Student: The target is a lysozyme inhibitor from Xanthomonadaceae: MDRKLYLSSLFLVAMSGACLAGEKNGENWLVGTWVLCEDPDNSPKDSLQFNADGTGLSIRSKGNIELLHRHSGQDVQLLANANGYAIPIQLKASESFDKLMLYSEKTKNTSIYVRDDSPLAKDCSVK

The starting binder is a nanobody, numbered sequentially along its chain: QVQLQESGGGLVQAGGSLTLSCAVSGLTISDYYMGWFRQAPGKEREFVAAIIGDSDLAYYTDSVKGRFTISRDNAKNTVFLQMNSLKPEDTAVYYCAALRPSTTGIGRKDTDADYWGQGTQVTVSS

Predicted structure:
Amino acid sequence: MDRKLYLSSLFLVAMSGACLAGEKNGENWLVGTWVLCEDPDNSPKDSLQFNADGTGLSIRSKGNIELLHRHSGQDVQLLANANGYAIPIQLKASESFDKLMLYSEKTKNTSIYVRDDSPLAKDCSVK
Amino acid sequence: QVQLQESGGGLVQAGGSLTLSCAVSGLTISDYYMGWFRQAPGKEREFVAAIIGDSDLAYYTDSVKGRFTISRDNAKNTVFLQMNSLKPEDTAVYYCAALRPSTTGIGRKDTDADYWGQGTQVTVSS
Repeated sequence: MDRKLYLSSLFLVAMSGACLAGEKNGENWLVGTWVLCEDPDNSPKDSLQFNADGTGLSIRSKGNIELLHRHSGQDVQLLANANGYAIPIQLKASESFDKLMLYSEKTKNTSIYVRDDSPLAKDCSVK
Repeated sequence: QVQLQESGGGLVQAGGSLTLSCAVSGLTISDYYMGWFRQAPGKEREFVAAIIGDSDLAYYTDSVKGRFTISRDNAKNTVFLQMNSLKPEDTAVYYCAALRPSTTGIGRKDTDADYWGQGTQVTVSS
């Protein structure tokens, strides 16, 4: 069995892993679509769509809510336009940037969003 | 002790412009969502504009879009509202506010602020 064929296969796998790691290191890791995955507070179900220009949407069955967003490290700031009111919302990314966590001071519970293209999305408790 | 002090209000003709300022002490405005609200006589206080982080990204109520611009100078710890093309319907007391993050999640109304200014009167005559 040719060792060069094994090395070529290993290089392809390693290059794929490096591409994934580079994407997670804070450029625009937030851009994309995030689905509600864990919801202990039974909040209105939504998906969060973040655009590169700082705009976004909370996509809901009863109508979309416009979002503005920015992030610094793991801290994610949202400003939602809900029926003519601006609503500030603070999210925290997980250390691997694969989850967005919304902590409720009122209930002491945490809701979790995951990327729609993540393996985590297939096993969400929210349907 | 936190203080928000508005200035720059006054009497202006319709079509005119004013710049409101909100000087802040006792907190660092880059750590807060900052906003402007207004209250016309006999009406409830209503949202005007809010700005996120230290960016130009802002929300405006529909009636002021394209005419009003919120901004901040973090070095001076000051928030501004540039008001152009003023209309009589813009007559109100204008309040600066440091907004509280929602306690109920996305899509639920939470209009409270941690701190309010005392307000500045804007009067737009026809």

Tutor: All the structures and binding effects we discuss are computed, and none is measured.

Student: What happens with the binder replacements Y59V, L99F and T104Q?

Tutor: They are predicted to impair binding. In the starting design, our baseline, CDR2's Y59 hydrogen-bonds to the backbone of target E66 and L67 and lies against L68 and L79 to N81. In CDR3, L99 rests on target P88, while T104 only grazes K106. Valine cannot make tyrosine's hydrogen bonds, but the mutant's placement is too uncertain to assign blame.

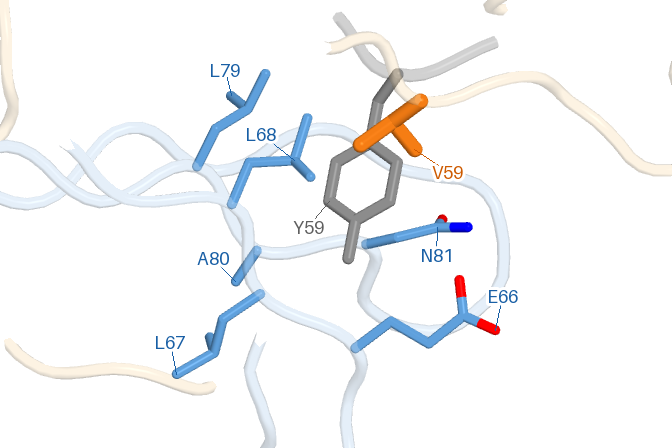
Y59V near target E66, L68 and N81, with the old side chain gray, the new one orange and target residues blue. Only one of the repeated predictions is pictured each time, with dashes for its possible hydrogen bonds; some don't hold up in repeat predictions, and the text doesn't count them.

Student: What about I52R, P101L and D110N?

Tutor: This mutant is expected to hurt, and it has no reliable pose. CDR2's I52 normally sits against target L68, H69 and R70, so an arginine there may be repelled by R70. In CDR3, P101 and D110 hardly reach the target, though they could shape the loop.

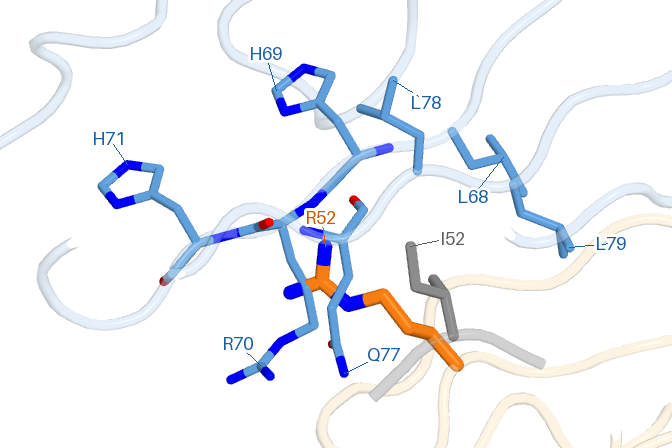
I52R laid onto the baseline pose, near target L68, H69 and R70.

Student: And I52V with A58T and K109L?

Tutor: The predicted effect is strongly negative. Valine shortens binder position 52, threonine enlarges a residue that just brushes target L68, and leucine cannot keep the hydrogen bond from CDR3's K109 to target Y85. The new contacts are unresolved, and the baseline stays.

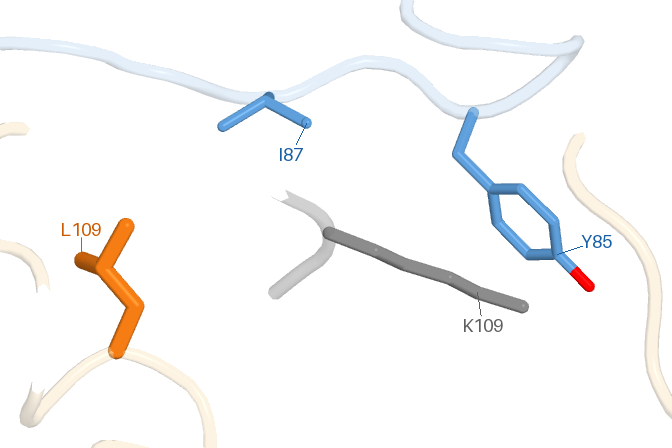
K109L laid onto the baseline pose, beside target Y85 and I87.

Student: How do Y59L, G105R and K109F fare?

Tutor: They are predicted to stabilize the complex greatly, and this mutant becomes the baseline. The binder shifts. F109 gives up lysine's contacts with target Y85, lies against A86 and P88, and makes a backbone-to-backbone hydrogen bond with A86. L59 loses tyrosine's hydrogen bonds but keeps most of its packing, and R105, like the glycine before it, barely meets the target.

Elsewhere, binder Y60's backbone bonds to target N81, K65 forms a salt bridge with target E66, and I106 trades target L48 for L102. Binder S102 loses its backbone bond to target P88, and Y33 leaves target Q77. A phenyl ring plausibly suits the nonpolar A86 and P88, but no single replacement can take the credit.

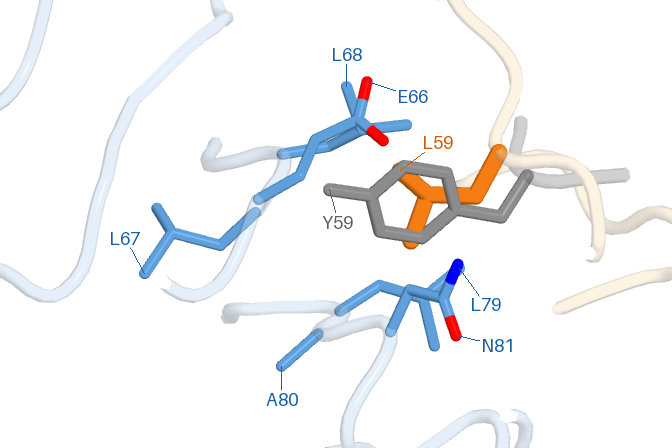
Y59L among target E66, L68, L79 and N81.

Student: From there, what do L57F, R105P and R108G do?

Tutor: They are predicted to destabilize the complex severely, leaving the pose uncertain. In the baseline, CDR2's L57 fits against target G54 and L68, and CDR3's R108 against Y85 and I87. Glycine removes that second side chain entirely, while proline at the lightly engaged position 105 may constrain the loop.

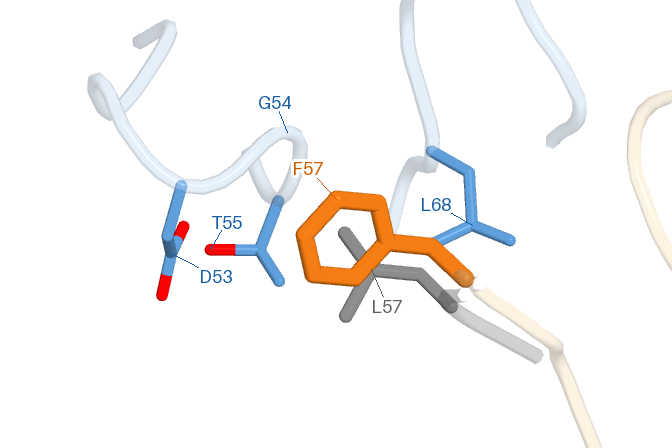
L57F near target D53, G54 and L68.

Student: Suppose we take R105T, R108K and F109E.

Tutor: That is expected to hurt a great deal. The binder moves, and T105 finds a hydrogen bond to target S43, as does T111 to the backbone of target A86. However, K108 holds no lasting contact, E109 leaves target A86 and P88 for A82, and I52 loses target R70. The new polar contacts apparently cannot make up for the lost packing.

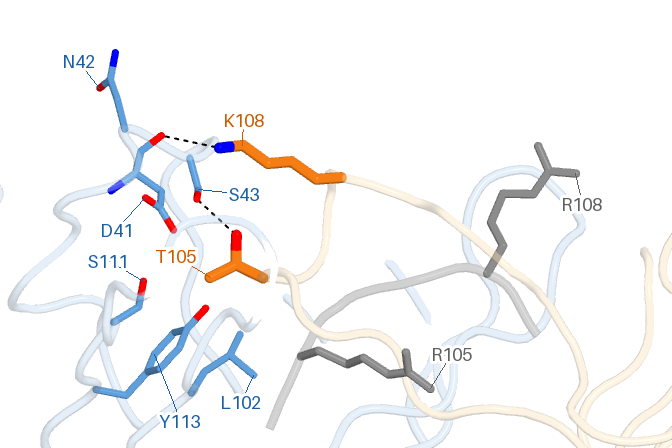
R105T and R108K, with the old binder laid onto the new pose, near target S43, L102 and Y113.

Student: What about L57F alongside G107S and F109H?

Tutor: The combination is predicted to be highly deleterious. In a shifted pose, F57 touches target D53 and G54 but loses L68. Neither S107 nor H109 keeps a steady hold on the target. Binder Y33 and S102 gain contacts, while I52 and I106 lose some. Histidine may be too polar to stand in for phenylalanine, although this mutant does not isolate that.

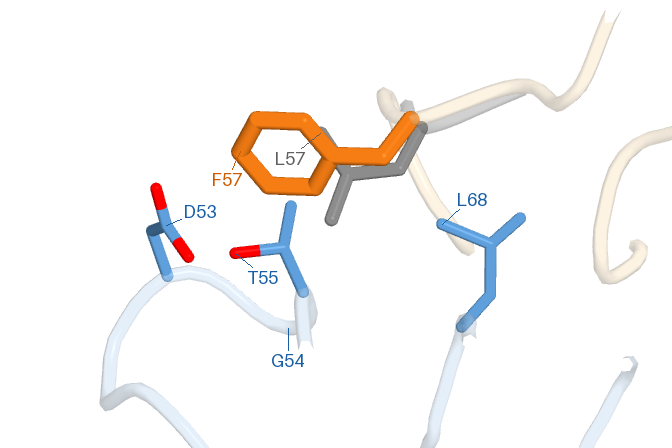
L57F beside target D53, G54, T55 and L68.

Student: How does the mutant with I52L, L59Y and F109L do?

Tutor: It is predicted to impair binding sharply, with no dependable placement. The baseline's I52 spans target L68 to R70 and Q77 to L79, and leucine's different branching may fit less well. Tyrosine restores the original residue at binder position 59, but may not suit the shifted pose, and L109 lacks the ring that covers target A86 and P88.

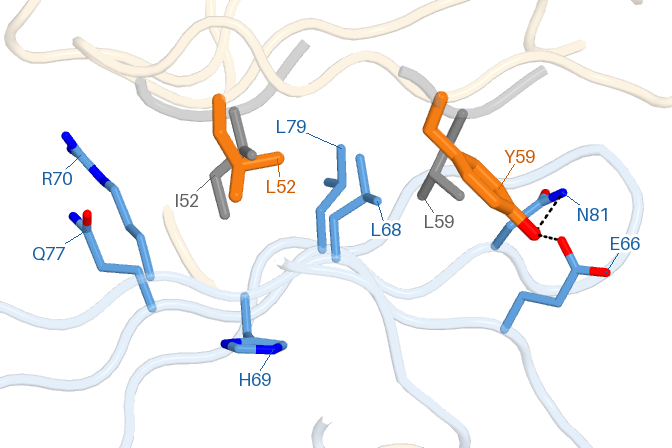
L59Y and I52L near target E66, L68, R70, L79 and N81.

Student: And R105S, I106A and R108F, all in CDR3?

Tutor: The predicted effect is negative and large. The pose changes, with S105 and the backbone of A106 hydrogen-bonding to target S43. Alanine gives up isoleucine's packing on target I89 and L102, and F108 moves from Y85 and I87 to I89. Binder I52 and L59 also lose target H69 and E66, respectively. Again, bonds to S43 seem a poor trade for nonpolar contact.

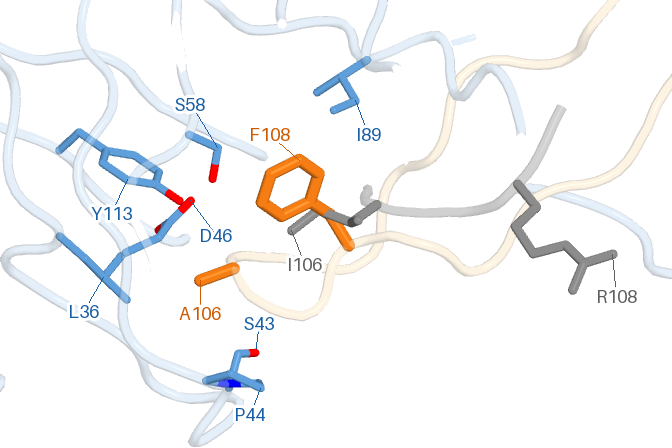
R108F and I106A, with the old binder laid onto the new pose, near target S43, P44 and I89.

Student: What comes of I52A, L59Y and P101L?

Tutor: They are predicted to destabilize the complex considerably. Alanine removes most of binder I52's contact surface, tyrosine adds bulk near target N81, and leucine replaces a proline resting on target Q77. Any of these could matter, since the model cannot settle on a pose.

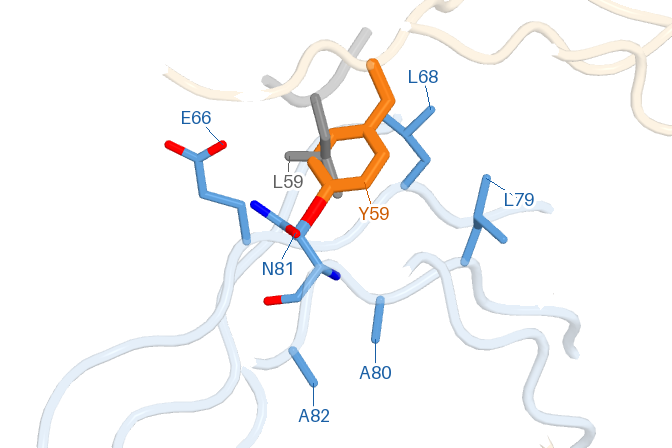
L59Y near target E66, L68, L79 and N81.

Student: What about L59S, L99F and S102T?

Tutor: These are predicted to improve binding, so they carry forward as the baseline. S59 only skims target L68, L79 and N81, where leucine packs closely. F99 keeps the contact with target P88, and T102, like serine, just grazes Q90. The gains appear elsewhere: CDR1's Y33 packs against target L78 and hydrogen-bonds to the backbone of I89, and P101 reaches target Q90.

The replacements may let the loops settle better, but their own contacts do not explain the result. L99F also appears in the first mutant, so its outcome evidently depends on what accompanies it.

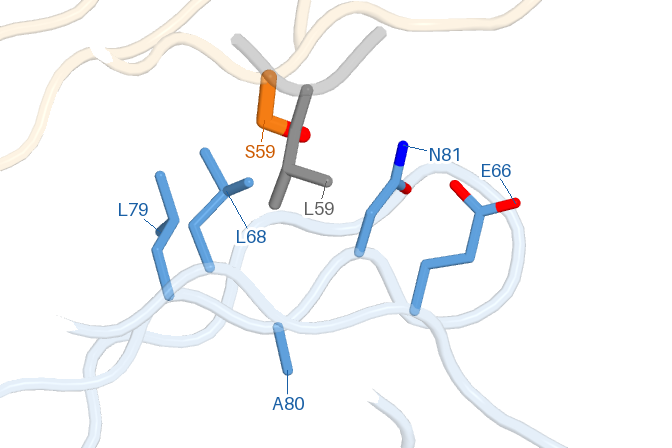
L59S among target E66, L68, L79 and N81.

Student: How do G107I, R108Y and F109I fare on that baseline?

Tutor: They are expected to hurt badly, and their contacts cannot be reliably placed. This stretch of CDR3 normally runs along target Y85 to P88. Putting branched isoleucines at 107 and 109 may distort the backbone that bonds to target A86, and tyrosine may not reproduce R108's packing.

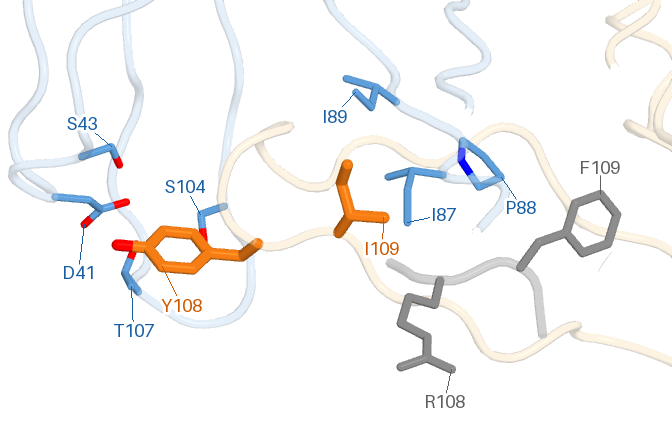
F109I and R108Y laid onto the baseline pose, near target I87, P88 and I89.

Student: And L57V with R105E and G107L?

Tutor: The predicted effect is strongly negative, with no clear pose. Valine has less reach toward target G54 and L68. Binder R105 and G107 touch the target only lightly, so their contacts explain little, but the charge reversal or the loss of glycine's flexibility could unsettle CDR3.

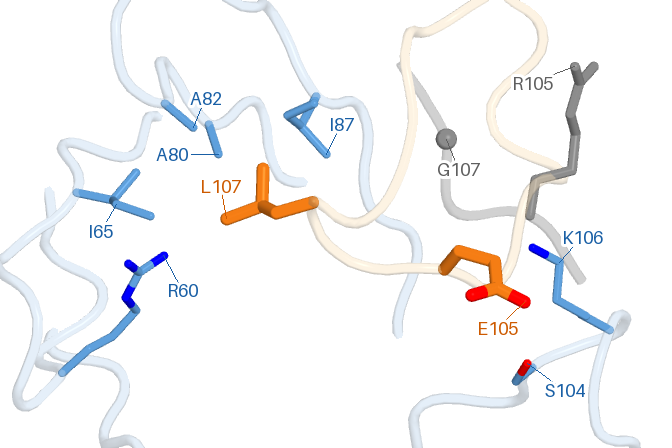
G107L and R105E laid onto the baseline pose, near target A82, I87 and K106.

Student: What do Y33S, T103F and T104N do?

Tutor: They are predicted to be very deleterious, and the binder's position becomes uncertain. Y33 lies against target L78, L79 and P88, and hydrogen-bonds to Q90 and the backbones of L78 and I89. Serine keeps a hydroxyl but is probably too short to do both jobs. The other replacements enlarge the peripheral T103 and alter T104, which rests on target Y103.

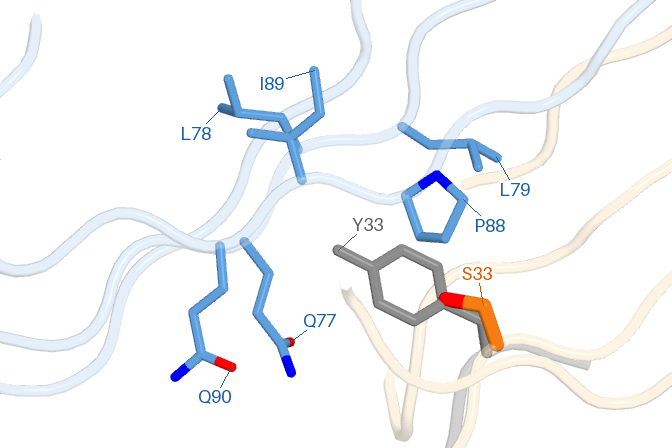
Y33S near target L78, L79, P88, I89 and Q90.

Student: What about F99V, P101V and F109W?

Tutor: This mutant is predicted to impair binding heavily. Binder F99 and F109 both contact target P88, and P101 meets Q77 and Q90. Valine may be too small at 99 and less rigid than proline at 101, while tryptophan may be too large at 109. Without a trustworthy pose, these remain inferences.

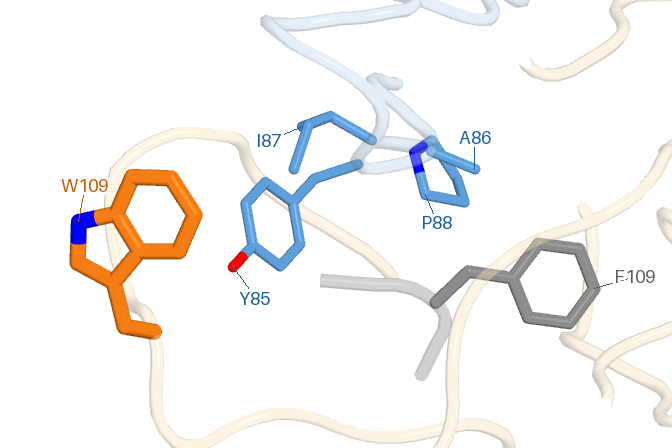
F109W laid onto the baseline pose, beside target Y85, A86, I87 and P88.

Student: Which design comes out best overall?

Tutor: The one carrying Y59S, L99F, S102T, G105R and K109F, which has a confidently modelled interface and is predicted to bind far better than the start: QVQLQESGGGLVQAGGSLTLSCAVSGLTISDYYMGWFRQAPGKEREFVAAIIGDSDLASYTDSVKGRFTISRDNAKNTVFLQMNSLKPEDTAVYYCAAFRPTTTRIGRFDTDADYWGQGTQVTVSS

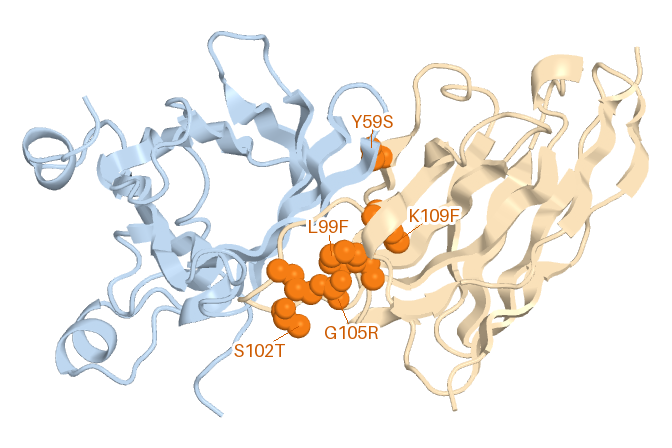
The final complex, with the target pale blue, the binder pale orange and side chains that differ from the start as orange spheres.

Student: So what does this target want from a binder?

Tutor: The predictions favor nonpolar cover for target A86 to I89. Binder F109 supplies a ring and a backbone hydrogen bond, F99 meets P88, framework F47 meets G84 and A86, and I106 reaches I89 and L102. R108 adds a long side chain against Y85 and I87.

Around target L68 and Q77 to L79, they favor aliphatic I52 and L57, a proline at 101, and Y33, which both packs and hydrogen-bonds. Charges pair up too, binder D54 with target R70 and binder K65 with target E66. Binder position 59 can be as small as serine.

The predictions disfavor mutants that replace F109, I52, L57 or G107, shrink Y33, or trade CDR3's packing for hydrogen bonds to target S43. Because every mutant combines replacements, these are patterns across designs, and no position's effect is isolated.